A binder to this site on the DUF1971 domain-containing protein from Pseudomonadota had to satisfy a chemically mixed surface, much of it loop. Backbone groups offered hydrogen bonds, prolines and other nonpolar residues offered patches to cover, and lysines added positive charge. Variants of a nanobody were ranked against it, each compared with the parent sequence, meaning the best design up to that round. All structures and binding outcomes were a computer model's predictions about the interface, not measurements.

Target sequence: MTAPYKSTPQFTENSLPDALRNAHNTKEGVWGLLVVEEGTVRLVFHDPARTIHVRPDQPAVIPPQAIHHVEIDGPMRMHVEFYQSEPSPPVA

Starting nanobody: QLQLVESGGGLVQAGGSMRLSCAASGTIDYYITGWHRQAPGKQRELVAKILGTYIEYDDSVKGRFTISRDNTKNTVYLQMNSLKVEDTAVYYCAAIDPLRGGEDYWGQGTQVTVSS

Modelled complex:
Amino acid sequence: MTAPYKSTPQFTENSLPDALRNAHNTKEGVWGLLVVEEGTVRLVFHDPARTIHVRPDQPAVIPPQAIHHVEIDGPMRMHVEFYQSEPSPPVA
Amino acid sequence: QLQLVESGGGLVQAGGSMRLSCAASGTIDYYITGWHRQAPGKQRELVAKILGTYIEYDDSVKGRFTISRDNTKNTVYLQMNSLKVEDTAVYYCAAIDPLRGGEDYWGQGTQVTVSS
């Protein structure tokens, strides 16, 4: 896995952009990696419908063009990384 | 394709104020927009960025600079107060896509020169 070509700033529950809370997708060929530094975040895919609870040390892969949004219930800190190939999250 | 055009730069005496504007050719609603600067012989560095309630400033400008944005005019502003000689740089407007992994867009830059 190479380094991401782009990363967002860290977002908190007070700064998460509304666009990430609504249905959206990455561009063709672009993989996302949702990384949680503190708290938990729900990554909700729309088709097929499924929910991933993203925790620290367990980043979640977002495939190219997959329609998704993010839900939060409380304090958290997260960012998104973008890759041109499938990332391999560094978890044990 | 988004085009960004900066204006408002120029020469100002230390202690003075200046306001930069960045007009975008289309909607900036979901972009993280802001300002970077590059002094001669130095790396380009973040000054400030904004998207909705998300606002970030470099420590060197906190309390002196204010970023704001008018989404209806697709325009980003940087109000610079209490200017110092070390603020001298080319100031670049940027729009960063936090959503789709698309291209980041940069303006051509506007020179700000602070004389003592």

Numbering ran sequentially along each chain, without an antibody scheme. In the starting model, the binder's CDR1 and CDR2 met target Pro9, Asn14 and Pro17, while CDR3 reached target Tyr5, Lys6, Thr8, Ala19, Leu20, His24 and Lys27.

## Round 1: K49V+D104W

Binder Lys49 in CDR2 had no consistent target contact, while Asp104 in CDR3 formed a salt bridge with target Lys6. When K49V+D104W was compared with the parent sequence, its predicted binding was judged far worse. The model could not place the variant reliably. Exchanging a paired carboxylate for a bulky indole was a plausible cause, although K49V may have contributed.

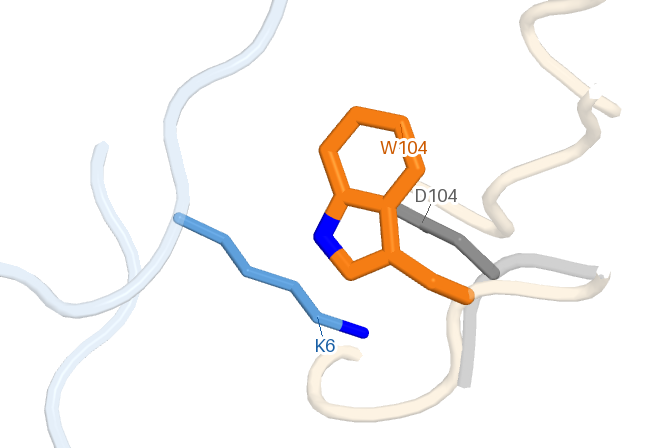
D104W beside target Lys6, with the old side chain gray, the new one orange and the target blue. These views use one predicted model apiece and draw its polar contacts as dashes; the text counts only contacts that most of the models share.

## Round 2: E56M+D104Y

Tyrosine replaced binder Asp104, the partner of target Lys6, and methionine replaced Glu56 in CDR2, which made no lasting contact. The pair was predicted to weaken the interaction, and no dependable binding geometry emerged. Both rounds had removed the same salt bridge, suggesting that the charge mattered, though neither isolated it.

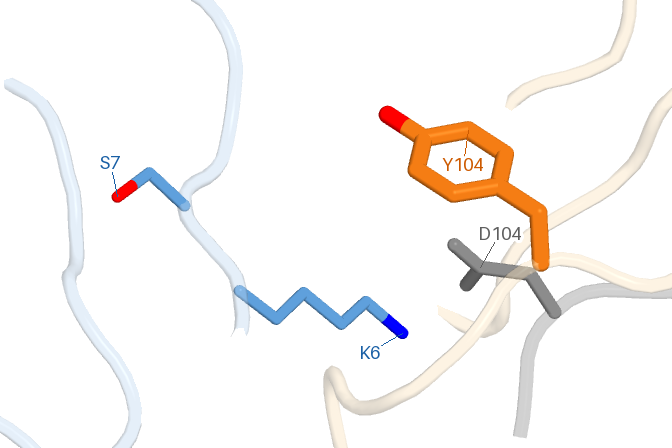
D104Y, overlaid on the parent's pose, near target Lys6 and Ser7.

## Round 3: R100Q

Binder Arg100 in CDR3 shared a backbone-to-backbone hydrogen bond with target Lys27. Predicted affinity following R100Q turned out lower, and the variant's placement was uncertain. Glutamine could have offered the same backbone groups, so that contact did not explain the result.

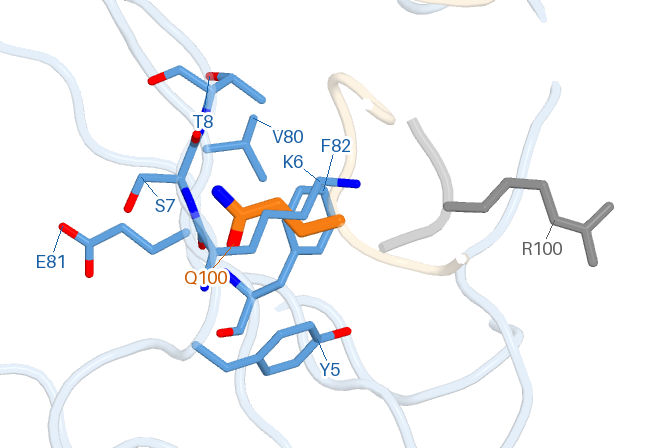
R100Q, overlaid on the parent's pose, with target Tyr5 to Thr8 and Val80 to Phe82.

## Round 4: Y54R

Binder Tyr54 in CDR2 rested against target Pro9. Set against the parent sequence, Y54R was judged worse in modelled binding and gave no trustworthy complex. Aromatic rings pair well with the ring of proline, and a flexible, charged arginine was probably a poor replacement for that face.

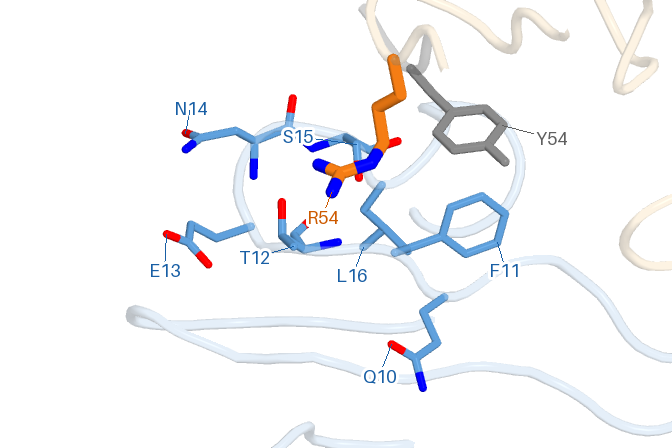
Y54R, superimposed on the parent's pose, with target residues Gln10 to Leu16.

## Round 5: L99Q

Binder Leu99 in CDR3 nestled among target Ala19, Leu20 and His24. L99Q weakened the computed interaction and left the binding mode unresolved. Glutamine is close to leucine in size, so the likelier problem was taking a polar amide out of water and into a largely nonpolar patch.

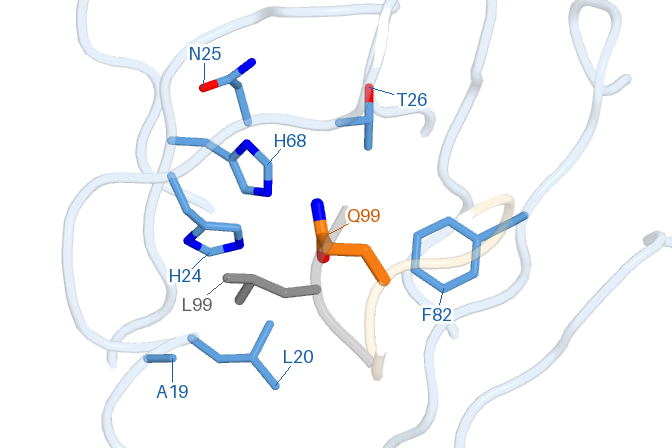
L99Q, superimposed on the parent's pose, among target residues including Ala19, Leu20, His24 and Phe82.

## Round 6: I96F

Binder Ile96 in CDR3 only grazed target Lys6. Predicted affinity following I96F turned out far higher. The new ring lay against both Lys6 and Thr8 of the target, and its longer reach probably let it cover nonpolar parts of these residues that isoleucine had left exposed. This variant replaced the starting design as the parent sequence.

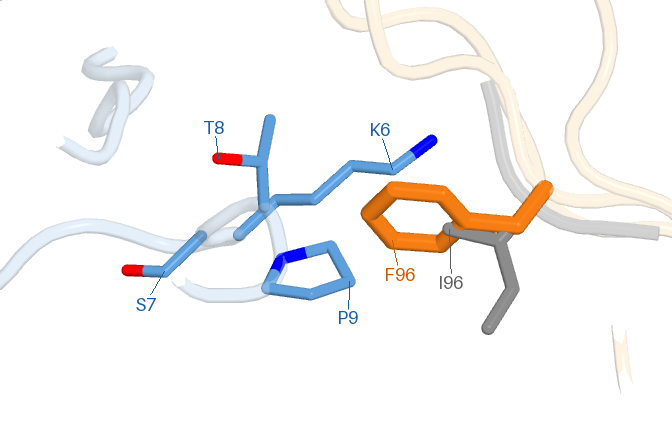
I96F beside target Lys6, Ser7, Thr8 and Pro9.

## Round 7: I32L

Binder Ile32 in CDR1 sat against target Pro9. The I32L variant was assessed against the parent sequence, and its predicted binding was judged about equivalent. Leucine kept that contact, although binder Phe96 no longer pressed on target Lys6. Either isomer apparently covered the proline adequately, and Ile32 was retained.

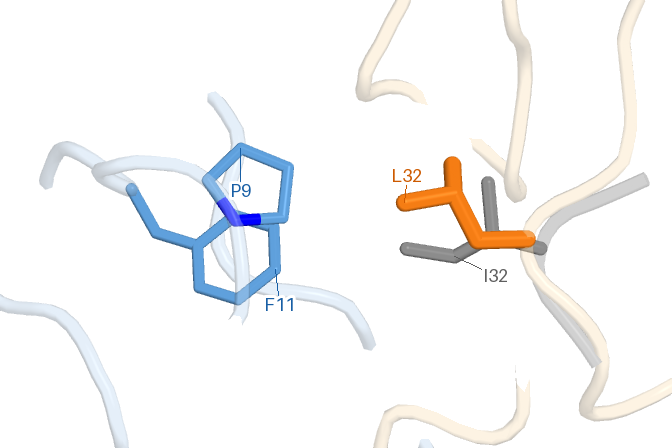
I32L beside target Pro9 and Phe11.

## Round 8: L99V+E103D

In the binder's CDR3, Leu99 touched target Ala19, Leu20 and His24, while Glu103 just brushed target Lys6. Together, L99V+E103D strengthened the predicted interaction, and both substitutions were carried forward.

Val99 kept target Leu20 and His24 but gave up Ala19, Asp103 remained a marginal contact, and binder Pro98 regained its starting contact with target Thr8. A compact, beta-branched valine may have helped seat the loop, but this round could not divide the credit.

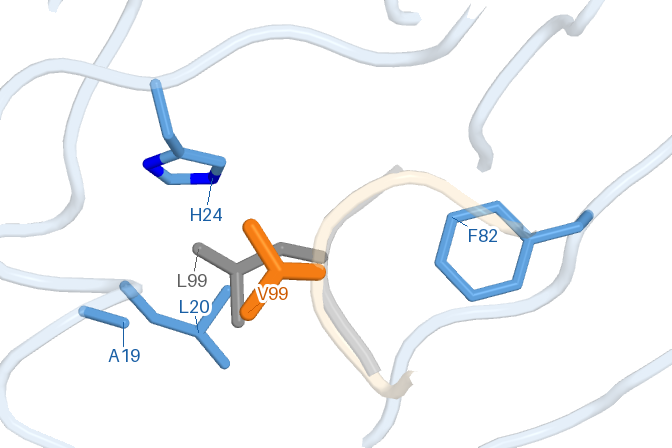
L99V among target Ala19, Leu20, His24 and Phe82.

## Round 9: R100N

Binder Arg100 now leaned on target Lys27 as well as bonding to its backbone. Computed affinity following R100N turned out essentially unchanged, and arginine stayed. Asparagine preserved both contacts, suggesting that neither length nor positive charge was required. Why glutamine had fared worse, on an earlier parent sequence, remained unexplained.

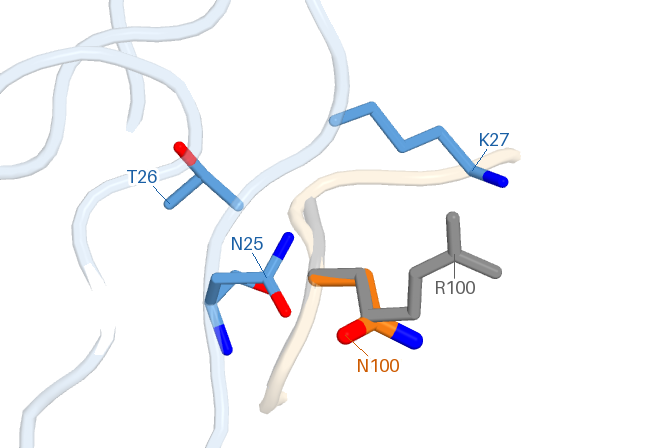
R100N beside target Asn25, Thr26 and Lys27.

## Round 10: T53A+R100Y

Binder Thr53 in CDR2 hydrogen-bonded to the backbone of target Asn14, and binder Arg100 lay along target Lys27. Compared with the parent sequence, T53A+R100Y was judged far worse in predicted binding, with no convincing docked arrangement. Alanine lacked threonine's hydroxyl, and tyrosine brought a rigid ring close to a backbone pairing. Either could have been responsible.

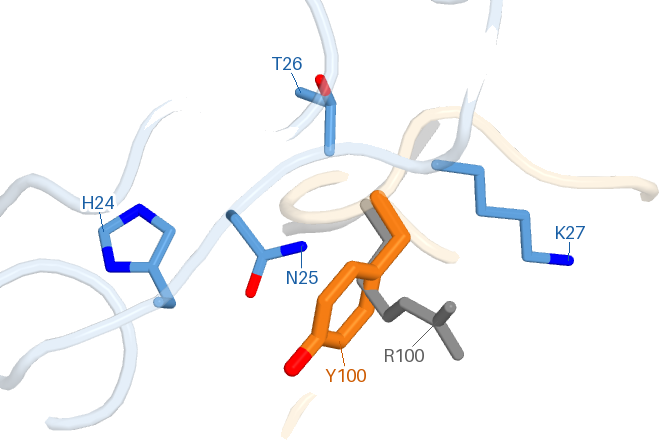
R100Y with target His24, Asn25, Thr26 and Lys27.

## Round 11: D97E

Binder Asp97 in CDR3 used its backbone to hydrogen-bond with target Lys6. The effect of D97E was to weaken the modelled interaction. That bond survived and binder Phe96 gained contact with target Pro9, but the binder lost Thr53's bond to target Asn14 and Pro98's contact with target Thr8. With charge conserved, the extra methylene probably disturbed how the loop sat.

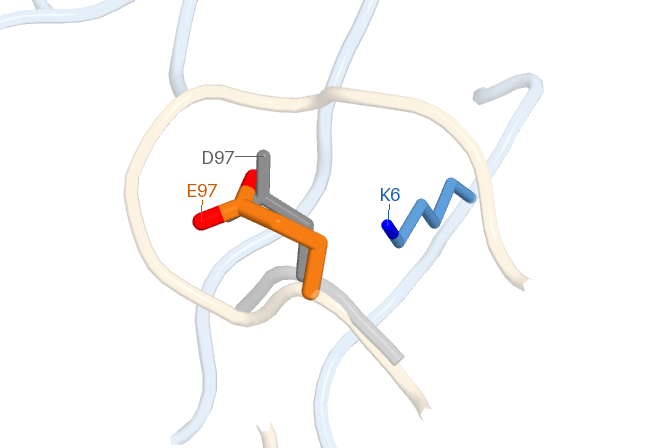
D97E next to target Lys6.

## Round 12: F96L+D103E

Binder Phe96 covered target Lys6 and Thr8, whereas binder Asp103 scarcely reached that lysine. Predicted affinity following F96L+D103E turned out lower. Leu96 held no persistent contact, and Glu103 was as peripheral as the aspartate had been. The contacts pointed to the missing ring, without excluding a role for D103E.

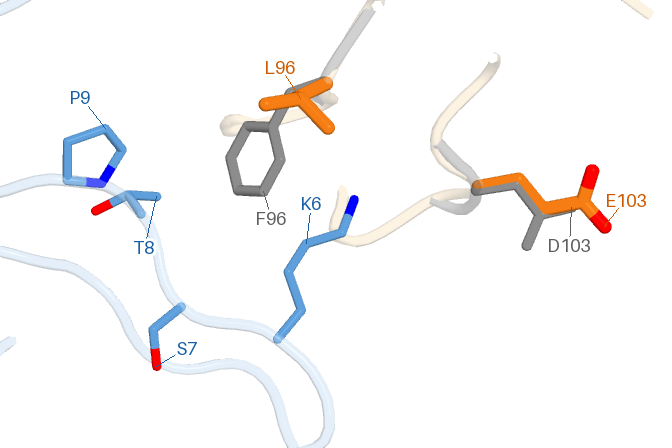
F96L+D103E with target Lys6, Ser7, Thr8 and Pro9.

## Round 13: D97Y

Tyrosine replaced binder Asp97, whose backbone bonded to target Lys6. Against the parent sequence, the variant's computed binding was judged far worse, and the model settled on no reliable orientation. Together with D97E, this suggested that the loop suited a short side chain here, even though the target contact ran through the main chain.

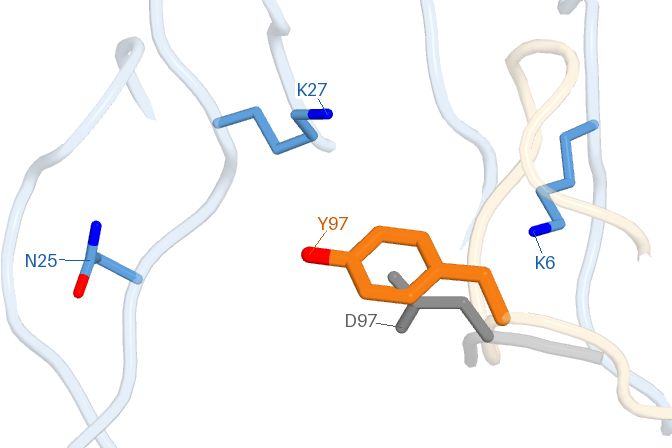
D97Y, overlaid on the parent's pose, with target Lys6, Asn25 and Lys27.

## Round 14: I32L+V99L

Binder Ile32 by now touched target Pro9 and Phe11, and binder Val99 touched target Leu20 and His24. Changing both to leucine was predicted to weaken the interaction. Leu32 kept only target Pro9, while Leu99 added target Ala19, so a wider reach was no guarantee of improvement. Since I32L alone had been neutral earlier, the result hinted that valine suited position 99 better, though losing target Phe11 could also have mattered.

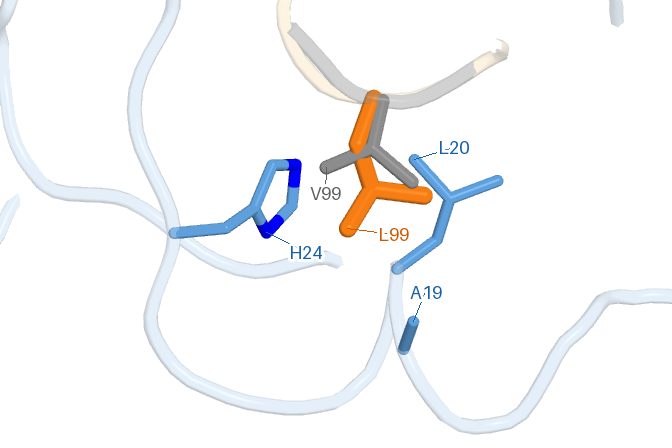
V99L among target Ala19, Leu20 and His24.

## Round 15: F96L

Binder Phe96, lying over target Lys6 and Thr8, was this time the only residue changed. Modelled affinity following F96L turned out lower. Leucine made only glancing contact with target Lys6, much as isoleucine had. This substitution was enough to account for round 12, and it supported the inference that the broad ring filled space that these aliphatic chains could not.

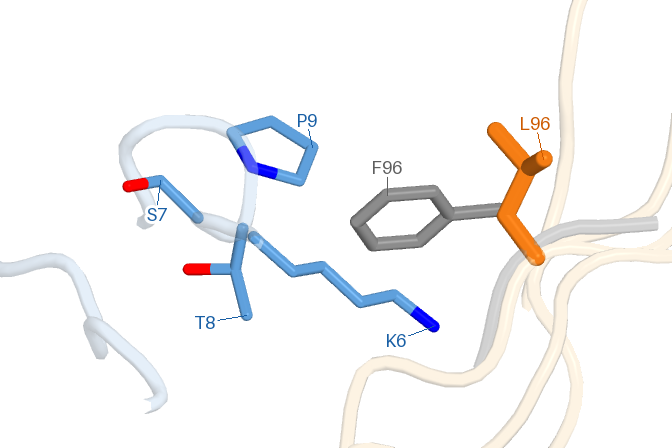
F96L beside target Lys6, Ser7, Thr8 and Pro9.

## Round 16: Y54P+P98A

Binder Tyr54 spread across target Pro9, Phe11 and Ser15, and binder Pro98 in CDR3 met target Thr8. When Y54P+P98A was weighed against the parent sequence, its predicted binding was judged far worse. Pro54 had no stable contact, and Ala98 only skimmed target Thr8 and Phe82.

The nanobody also shifted. Its Leu51 moved from target Pro17 to Pro9, its Tyr30 and Phe96 picked up target Ala19 and Tyr5 respectively, and its Ile32 and Thr53 let go of target Phe11 and Asn14. Losing the aromatic ring while constraining the CDR2 backbone was a likely cause, though P98A was never tested alone.

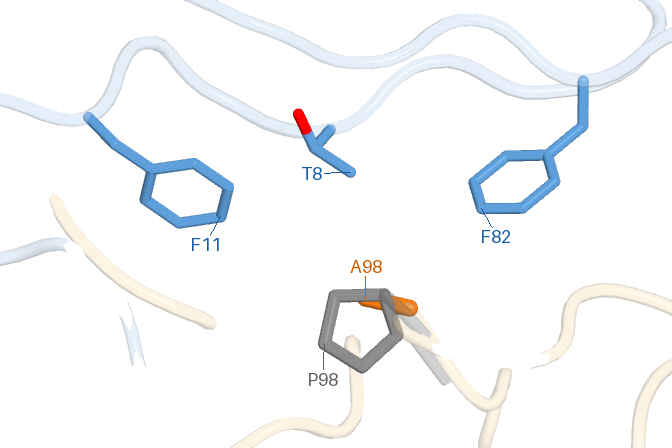
P98A with target Thr8, Phe11 and Phe82.

## Round 17: P98L+R100E

Binder Pro98 rested on target Thr8, and binder Arg100 on target Lys27. The combination P98L+R100E greatly weakened the predicted interaction. Locally it looked attractive: Leu98 contacted target Lys6 and Thr8, and Glu100 kept the backbone bond while forming a salt bridge with target Lys27. However, binder Phe96 lost both its contacts, and binder Ile32 lost target Phe11. Leucine may have displaced the Phe96 ring at a cost the salt bridge could not repay, but the substitutions were not separated.

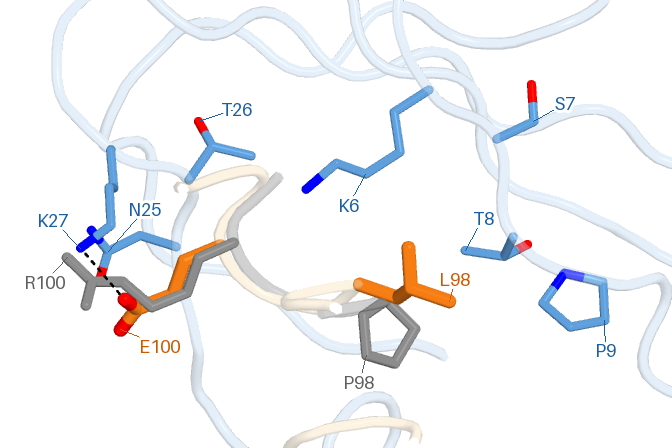
P98L+R100E with target Lys6 to Pro9 and Asn25 to Lys27.

## Round 18: P98I

Isoleucine replaced binder Pro98, the neighbour of target Thr8. Predicted affinity following P98I turned out higher, and the substitution was kept. Ile98 retained that contact, while binder Thr53 traded its bond to target Asn14 for bonds to the backbones of target Ser15 and Leu16, also settling against the serine. Binder Ile32 lost target Phe11, and binder Phe96 lost target Lys6. The gain may therefore have come indirectly, through better seating of CDR2.

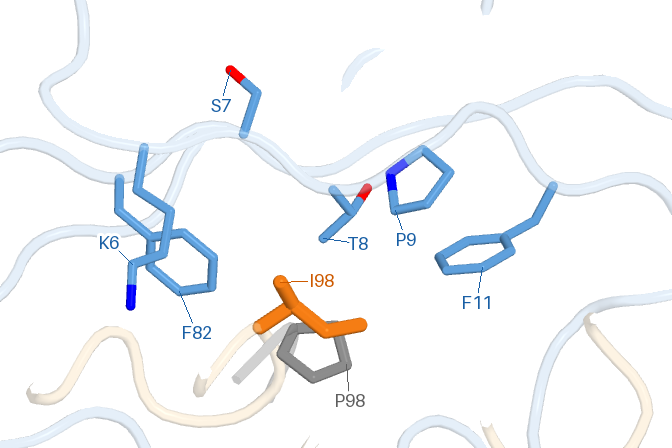
P98I with target Lys6 to Pro9, Phe11 and Phe82.

## The resulting design and the target's preferences

The best design overall carried I96F+P98I+L99V+E103D, all in CDR3. It was predicted to bind far better than the start, and its interface was modelled with confidence.

Final sequence: QLQLVESGGGLVQAGGSMRLSCAASGTIDYYITGWHRQAPGKQRELVAKILGTYIEYDDSVKGRFTISRDNTKNTVYLQMNSLKVEDTAVYYCAAFDIVRGGDDYWGQGTQVTVSS

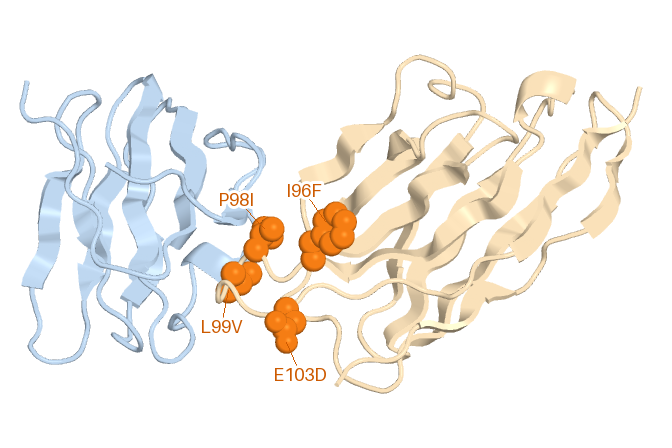
The whole final complex, with the target pale blue, the binder pale orange and side chains that differ from the start as orange spheres.

The predictions favored a CDR3 anchored through its main chain, with binder Asp97 and Gly102 bonded to target Lys6, Gly101 to target Tyr5, and Arg100 to target Lys27. Among these anchors, nonpolar shape mattered. Phenylalanine beat isoleucine and leucine at binder position 96, although its contacts faded in the final model. Isoleucine was preferred at 98, against target Thr8, and a compact nonpolar residue, probably best valine, at 99, against target Leu20 and His24. Position 97 favored aspartate, and Asp104 appeared worth keeping for its salt bridge to target Lys6. Position 100 accepted arginine or asparagine, and no preference between the two acids was established at 103.

Outside CDR3, the favored binder kept an aliphatic residue at 32 against target Pro9, Tyr54 over target Pro9 and Phe11, Leu51 on target Pro17, and Thr53 bonded to the target backbone. The predictions argued against enlarging Asp97, replacing Tyr54 with arginine, or placing glutamine at 99 or 100. Less certainly, since the evidence came from paired substitutions, they also disfavored aromatic residues at 104, proline at 54, and new contacts made at the expense of existing packing.